Designing a minibinder against RNA 2',3'-cyclic phosphodiesterase

The surface this binder covers is rich in arginine, with exposed aromatic side chains and a loop containing proline and glycine. It belongs to the RNA 2',3'-cyclic phosphodiesterase of Pigmentiphaga litoralis, and the binder is a helical protein of 64 residues.

Target sequence: MSDQSLSDQSAHQPSVSHQPEPGQAATPAWHRCFLALAPDLPTRTTLAAYRTPPRAQATLFDDLHLTLAFLGGLTQQQAEHLAGALPGLAAPAIDLAALPFDGLERWPEGDAPRVLVATYRVPPLLAGLVEDVQQLVSSAGLPVDPRPFRAHITLARYRRRATVTIDVAGVPTQVSDPPLGPPPACRLPPARFTHLALYTRSEAPGGPRYRVLAHVPLKAGLA

Starting binder: MITPEEFVDQLEATHNMPTARAVFEKNMELARGHPAAQETLRQIYREFMAEEEELERLEEALGV

Folding the sequences together gives this model.
């Protein structure tokens, strides 16, 4: 019984000839990881100030991002591999121009959306970056999302229900969210980005939703 | 002592689950000696956690 088998519960390992299957995940070091573009200060300021409907939670200034790929749980080795690849990803995307705003959308479509997003046009340089990200994700042994890329920044999250039974007399039960109206017509400015980053879920009380594990500048201008 | 509505507002202002847990634990301590109030806080917190888990599954499915 070696400690590398970790079968301490039922006592000891039964099957001695089995190897872990390829793709059998080790325990992740990092949860809900993703690769994204980090907006510049003017873009963040504008988007964080966007007034959302009641009962929607606005995305924090520090949490605003344009997701390139959702990665899920990563081992430390996977995270280091992806972080080390960021400079090579960023180099062909240098001088990425501001992305024109397309419109506001609620996702998923229908009568039960959960996020409000700003959507953007995808110029060829960004499309190329997305393809390079997909190749990197595949080379790291991670699944690639087969859906077409949608350039978006999440502005807010909706809460659908909070049903509460109140034990004290006279306090009303919390009710369902009211129906949503159409997204407001608006024009947001083009979005600009300063960094390509690897994010993970924050585990820090008092902090934002995400933590940056690694980032590299997009050498805008004469870098 | 916090009202149920104030507790919902505090939870909904949080941006990650560790923060929400800290808010819950603080309010549970403040409600010590009031078992009915504590049970109301637990019910609210369970519903909040279930909503956050559903949102996380949806965000993963949407790639957001």
């Amino acid at each position: 019984m070696s400690d590398q088998s970790l079968s301490d519960q039922s006592a000891h390992q039964p099957s001695v000839s089995h190897q872990p299957e390829p793709g059998q995940a080790a325990t992740p070091a990092w949860h809900r990881c993703f690769l994204a573009l980090a907006p510049d200060l003017p873009t963040r300021t504008t988007l964080a100030a966007y007034r959302t409907p009641p009962r929607a939670q606005a995305t924090l200034f520090d949490d605003l991002h344009l997701t390139l790929a959702f990665l899920g749980g990563l081992t430390q080795q996977q995270a280091e591999h992806l972080a080390g690849a960021l400079p090579g990803l960023a180099a062909p995307a240098i001088d990425l121009a501001a992305l024109p705003f397309d419109g506001l959308e609620r996702w998923p479509e229908g009568d039960a959306p959960r996020v409000l997003v700003a959507t953007y046009r995808v110029p060829p340089l960004l499309a190329g970056l997305v393809e390079d990200v997909q190749q990197l994700v595949s080379s790291a042994g991670l699944p690639v999302d087969p859906r077409p890329f949608r350039a978006h920044i999440t502005l807010a999250r909706y809460r659908r229900r909070a049903t509460v039974t109140i034990d004290v007399a006279g306090v009303p039960t919390q009710v369902s969210d009211p129906p949503l109206g159409p997204p407001p017509a608006c024009r947001l400015p083009p979005a600009r980005f300063t960094h390509l980053a690897l994010y993970t879920r924050s585990e820090a009380p008092g902090g934002p939703r995400y933590r940056v594990l690694a980032h590299v500048p997009l050498k805008a201008g004469l870098a | 002592m916090i009202t149920p509505e104030e507790f919902v507002d505090q939870l909904e202002a949080t941006h990650n689950m560790p923060t929400a847990r800290a808010v819950f634990e603080k309010n549970m301590e403040l409600a010590r000696g009031h078992p009915a109030a504590q049970e109301t806080l637990r019910q609210i917190y369970r519903e909040f956690m279930a909503e956050e888990e559903e949102l996380e599954r949806l965000e993963e499915a949407l790639g957001v």

Every structure and every effect on binding described here comes from computation, with no experiment behind it. Each mutant is made from the best design so far, called the incumbent, and compared with it.

Q: What does P18Y/E54D/L55I do to the starting design?

A: It gives a much poorer predicted binder. In the incumbent, Pro18 in the binder's second helix rests against target Glu203 and Pro205. In the third helix, Leu55 lies against target Arg114 and Arg157, while Glu54 only grazes Arg114. The mutant cannot be placed reliably, so its contacts are unknown. A bulky tyrosine or a beta-branched isoleucine may fit badly, but no replacement can be singled out.

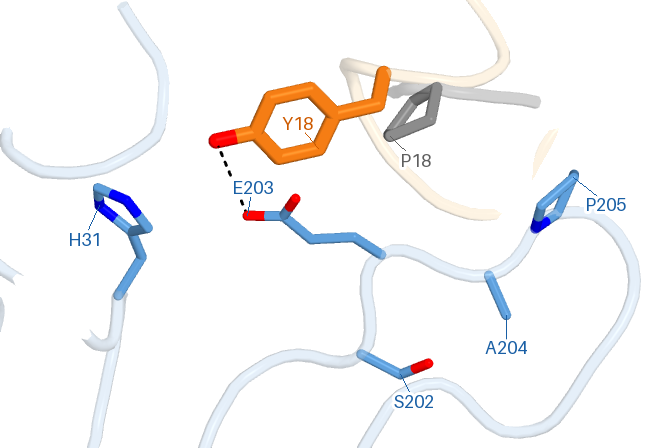
P18Y near target Ser202, Glu203, Ala204 and Pro205, with the old side chain in gray, the new one in orange and target residues in blue. Here and below, any dashes link polar atoms that lie close in one sampled model; the text counts only contacts that most of the models share.

Q: How does E51P/E60L/L62K fare?

A: This mutant is a far poorer predicted binder, with no dependable position on the target. Binder Glu51 ordinarily forms a salt bridge with target Arg114 and a hydrogen bond to the Arg160 backbone. Binder Glu60 touches target Phe70, and binder Leu62 sits against target Trp107 and Pro108. Proline removes a charge and probably disrupts the third helix, while lysine brings a charge to a nonpolar patch.

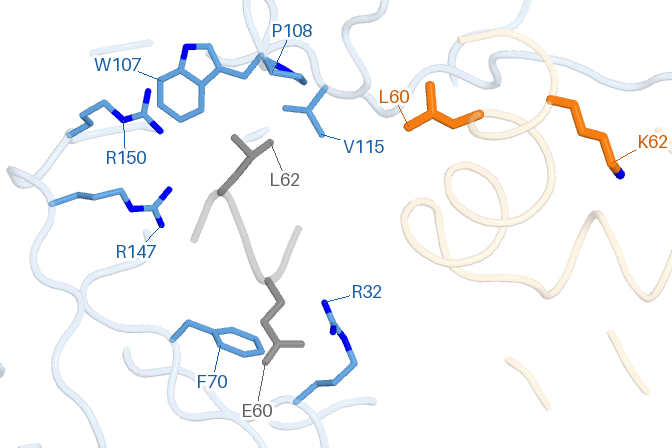
L62K and E60L, shown with target Phe70, Trp107, Pro108 and nearby residues.

Q: What follows from M28Q alone?

A: The result is a better predicted binder, which becomes the incumbent. Neither methionine nor glutamine at this second-helix position keeps a steady contact with the target. Elsewhere, binder Glu12, Glu56 and Glu59 gain salt bridges to target Arg161, Arg201 and Arg209, respectively, while binder Leu58 loses touch with target Pro108. The effect appears indirect, and the contacts do not show how it arises.

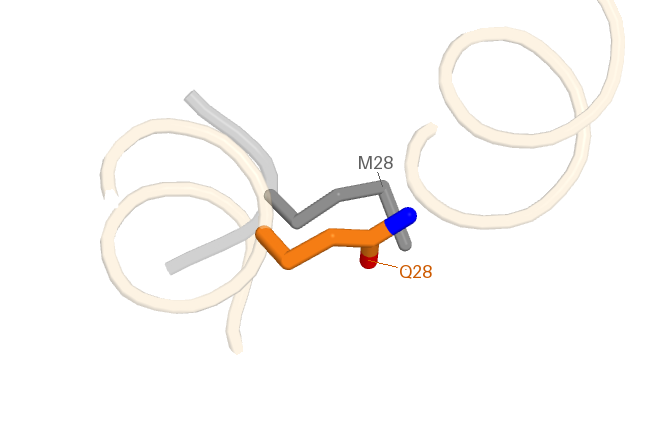
M28Q in the binder, with no target residue near enough to be drawn.

Q: What happens with E12D/H15A/T19E?

A: The design becomes a much poorer predicted binder. Binder Asp12 keeps the contacts with target Arg159 and Arg161 but loses the hydrogen bond from its backbone to target Gln57. Where binder His15 lies against target Gln57 and Leu60, alanine touches Gly206. Binder Glu19 rests on target Pro205 and Gly206 without threonine's hydrogen bond to the Gly206 backbone. Binder Asn16 also trades its bonds to the target backbone at Gly207 and Pro208 for bonding at Gly206. Together, the replacements seem to upset a closely fitted polar network.

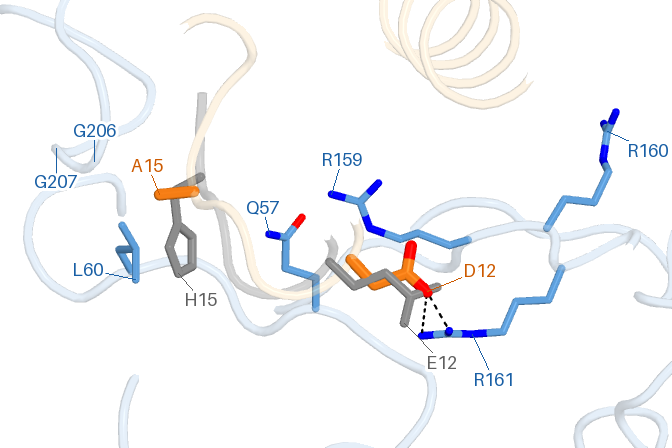
E12D and H15A with target Gln57, Leu60, Arg159, Arg161 and Gly206.

Q: And V8A/H15W/E59R?

A: It is a far poorer predicted binder, and no trustworthy complex emerges. In the incumbent, Val8 only brushes target Arg161, His15 contacts target Gln57 and Leu60, and Glu59 pairs with target Arg32, Arg157 and Arg209. Putting a positive charge among those arginines is a likely cause, although the large tryptophan could also contribute.

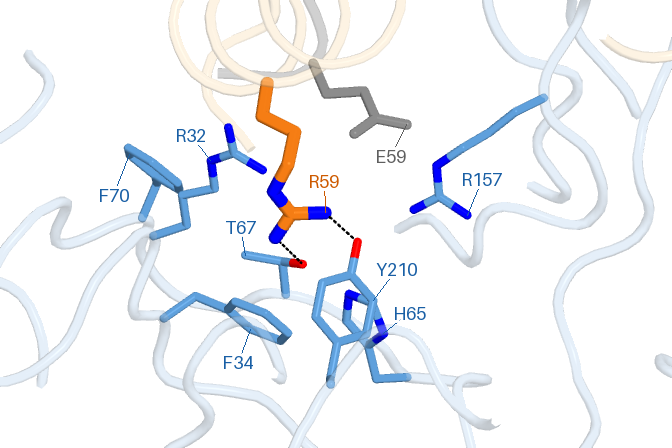
E59R with target Arg32, Arg157, Tyr210 and their neighbors.

Q: What is the effect of A61R by itself?

A: The mutant is about as good a predicted binder as the incumbent, which stays. Binder residue 61 hydrogen-bonds to target Arg147 through its backbone with either side chain, which may explain the tolerance. Binder Leu62 loses its contact with target Pro108 at no evident cost.

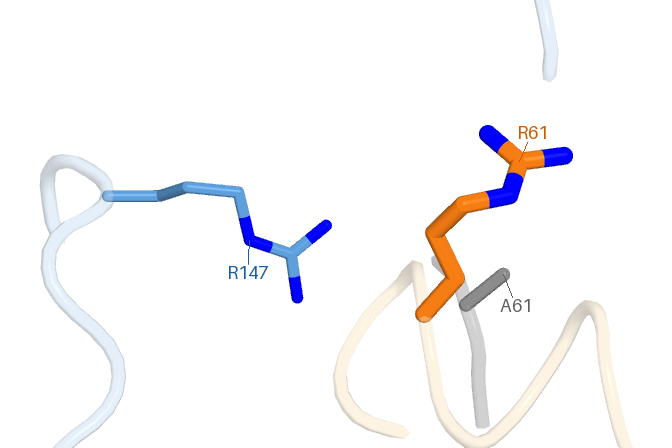
A61R beside target Arg147.

Q: How does R46E/E51D/E56N compare?

A: It is a better predicted binder, and all three replacements are carried forward. Binder Glu51 has salt bridges to target Arg114 and Arg160, whereas Asp51 pairs with Arg114 and Arg159 and hydrogen-bonds to the Arg160 backbone. Binder Asn56 keeps the contacts with target Arg32 and exchanges a salt bridge to Arg201 for a hydrogen bond. Position 46 has no lasting target contact in either form, though an acid there may suit so positive a partner.

The binder also shifts. Its His15 gains a hydrogen bond to target Gln57, its Glu47 reaches target Ala162, and its Glu52 pairs with target Arg201, while its Glu12 and Leu62 leave target Arg159 and Pro108, respectively. The gain cannot be assigned to any one replacement.

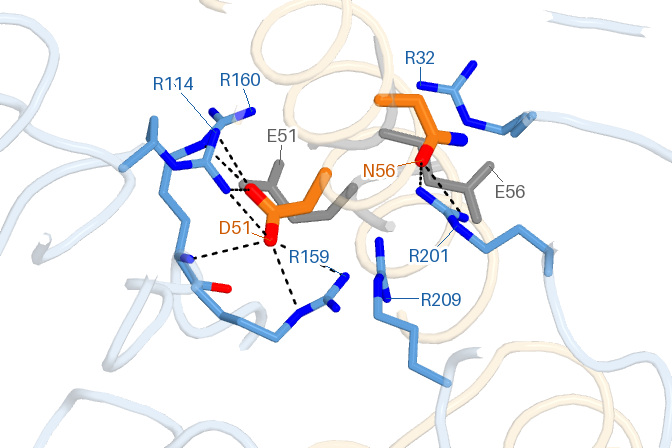
E56N and E51D among target Arg32, Arg114, Arg159, Arg160, Arg201 and Arg209.

Q: What does T19A do?

A: It makes a poorer predicted binder. Binder Thr19 hydrogen-bonds to the backbone of target Gly206, whereas alanine merely touches target Pro205. Since this is the only replacement, the missing hydroxyl is the likely explanation.

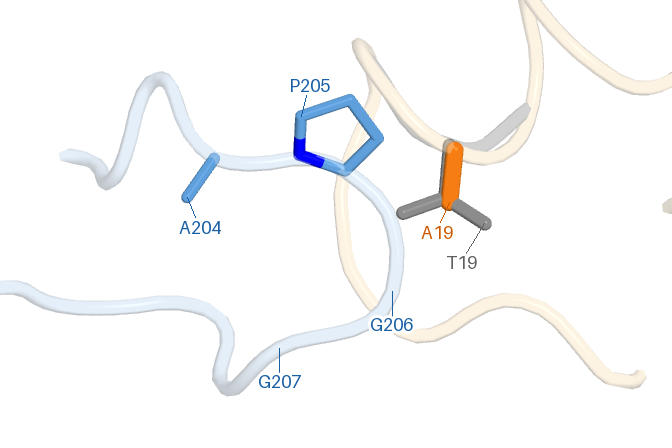
T19A beside the target loop from Ala204 to Gly207.

Q: What comes of E52H/E59R/A61P?

A: A much poorer predicted binder results, with no reliable placement. The incumbent's Glu52 pairs with target Arg159, Arg201 and Arg209, and its Glu59 with Arg157, Arg201 and Arg209. Removing both acids and adding an arginine probably turns attraction into repulsion. Proline may also distort the helix where binder Ala61 offers its backbone to target Arg147.

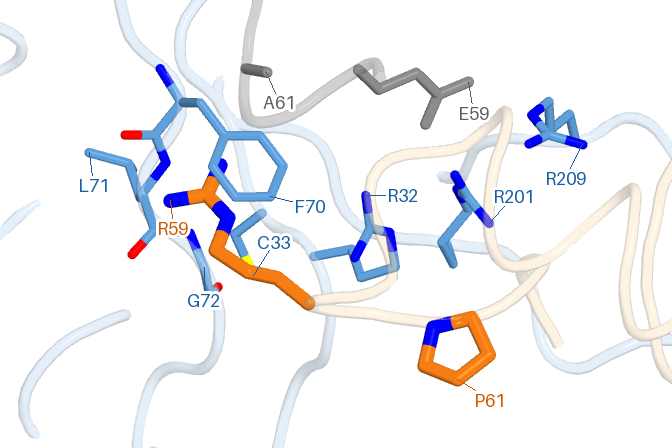
E59R and A61P, shown with target Arg32, Phe70, Arg201 and Arg209.

Q: How does D9E/L58P/L62V turn out?

A: The mutant is a far poorer predicted binder, and its position on the target is uncertain. In the incumbent, Asp9 pairs with target Arg161, Leu58 nestles against target Pro108, Arg114 and Val115, and Leu62 meets target Trp107. D9E preserves the charge, so a proline within the third helix is the stronger suspect, though the shorter valine may also lose packing.

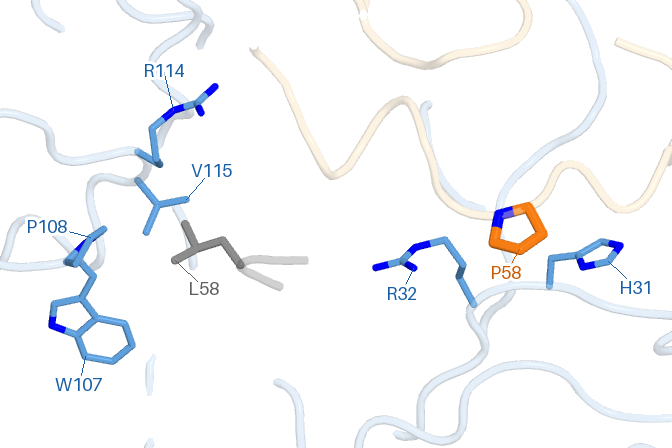
L58P with target Trp107, Pro108, Arg114 and Val115.

Q: What about E47R/R57Y/E59K?

A: This is a much poorer predicted binder, for which no credible bound arrangement appears. Beforehand, binder Glu47 touches target Ala162, binder Arg57 scarcely reaches target Arg32, and binder Glu59 pairs with target Arg157, Arg201 and Arg209. Every mutant with a positive residue at 59 fares badly, which suggests charge repulsion, although each carries other replacements too.

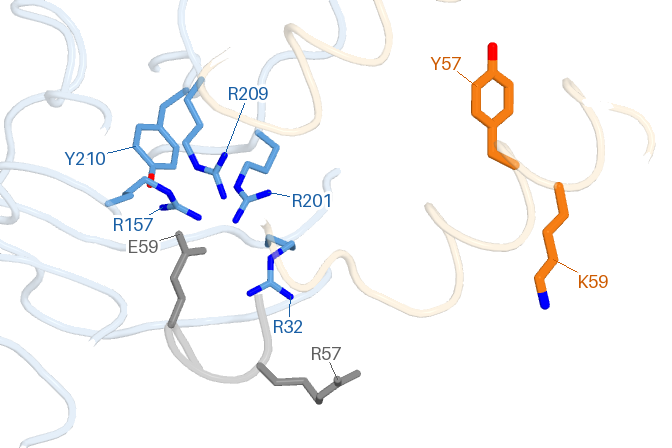
E59K and R57Y with target Arg32, Arg157, Arg201, Arg209 and Tyr210.

Q: What does H15N do on its own?

A: It yields a far poorer predicted binder. Binder His15 lies against target Gln57 and Leu60 and hydrogen-bonds to Gln57. The mutant docks differently, with Asn15 against target Leu71 and Pro143. Asparagine can also form hydrogen bonds, so the size and shape of the histidine ring probably help hold this binder loop in place.

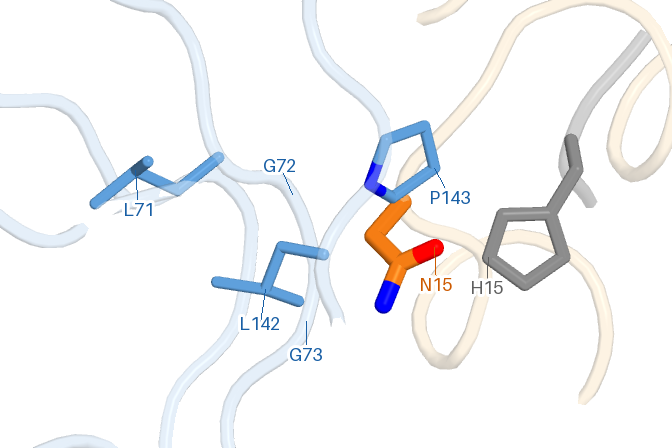
H15N with target Leu71, Gly72, Gly73, Leu142 and Pro143.

Q: Where does V8A/A22V/A61R lead?

A: It leads to a better predicted binder, which takes over as the incumbent. Binder Ala22 has no steady target contact, but Val22 reaches target Pro205. Binder Ala8 touches target Arg161 as valine does, and binder Arg61 retains the backbone hydrogen bond to target Arg147. The added nonpolar contact is a plausible reason, especially as A61R alone makes little difference in an earlier design, but A22V is not tested separately.

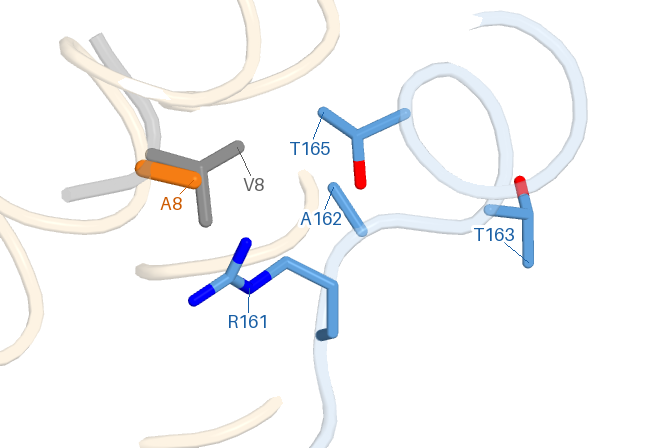
V8A near target Arg161, Ala162, Thr163 and Thr165.

Q: How does the design respond to H15M/N16H/G63L?

A: It becomes a much poorer predicted binder and shifts on the target. Binder residue 15 leaves target Gln57 and Leu60 for a patch including Arg159, Ala162, Val164 and Val175. Binder Asn16 hydrogen-bonds to the target backbone at Ala204, Gly207 and Pro208, whereas His16 moves to target Pro54 and Arg55. Binder Leu63 gains a backbone hydrogen bond to target Thr67, which glycine hardly reaches. The first helix finds new packing but loses its links to target Gln57 and Arg161. The new contacts apparently cannot make up for the original loop anchors.

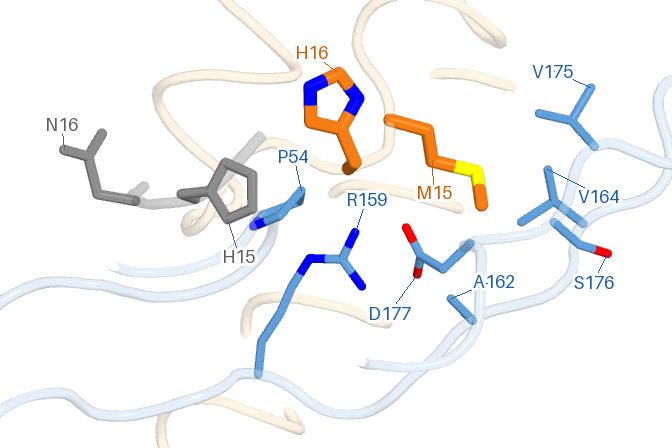
H15M and N16H with target Pro54, Arg159, Ala162, Val164 and Val175.

Q: What is the outcome of E5M/P18W/I44L?

A: The mutant is a poorer predicted binder. Binder Glu5 skims target Arg161 and Thr165, while Met5 has no steady contact. Binder Trp18 touches target Glu203 and Pro205, just as proline does. Binder Ile44 covers target Ala162, Val164 and Thr165, but leucine keeps only Val164. Reduced packing there may be responsible, as may the loss of proline's rigid backbone.

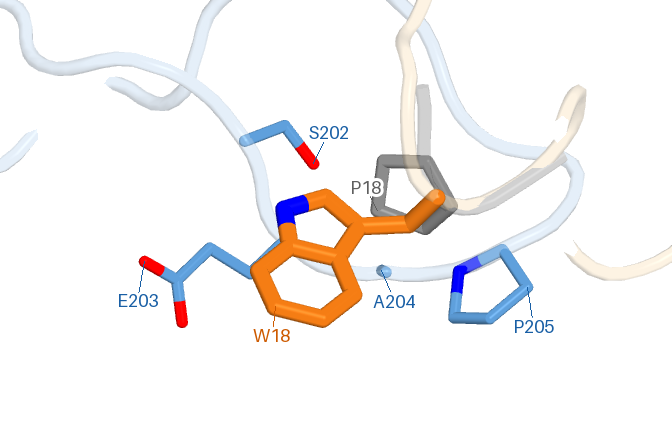
P18W beside target Ser202, Glu203, Ala204 and Pro205.

Q: Which design is best overall?

A: The design carrying V8A/A22V/M28Q/R46E/E51D/E56N/A61R is best. It is a far better predicted binder than the start, and its interface is modelled with confidence.

Final sequence: MITPEEFADQLEATHNMPTARVVFEKNQELARGHPAAQETLRQIYEEFMADEEELNRLEERLGV

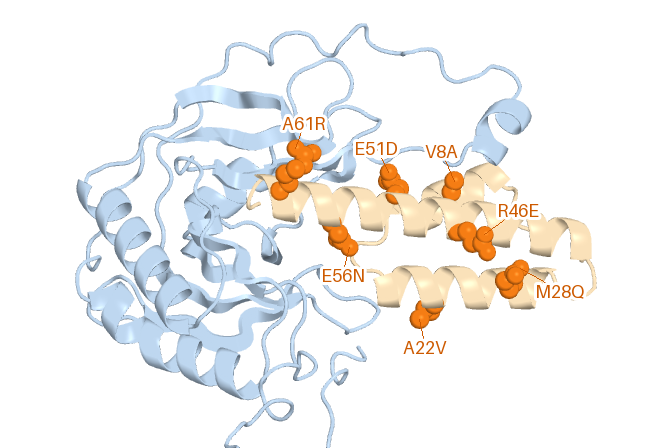
The whole final complex, with the target in pale blue, the binder in pale orange and side chains that differ from the start as orange spheres.

Q: What does this target want from a binder?

A: The predictions favor acids facing its arginines. Binder Asp9 and Glu12 meet target Arg161, binder Asp51 and Glu54 meet target Arg114 and its neighbors, binder Glu52 and Glu59 share target Arg201 and Arg209, and binder Glu60 pairs with target Arg32. A neutral hydrogen-bonding residue serves at binder position 56, while position 61 bonds through its backbone and accepts alanine or arginine.

They also favor specific polar anchors on the binder: His15 against target Gln57 and Leu60, and Asn16 and Thr19 bonding to the target backbone between Ala204 and Pro208. Nonpolar packing completes the interface, with binder Pro18 and Val22 on target Pro205, binder Ile44 on target Val164, binder Phe48 and Leu55 along target arginines, and binder Leu58 and Leu62 on target Pro108 and Trp107.

Single replacements argue against giving up the binder's His15 ring or Thr19 hydroxyl. Combined replacements argue, less directly, against a positive charge at 59, a large aromatic at 18 and proline in the third helix.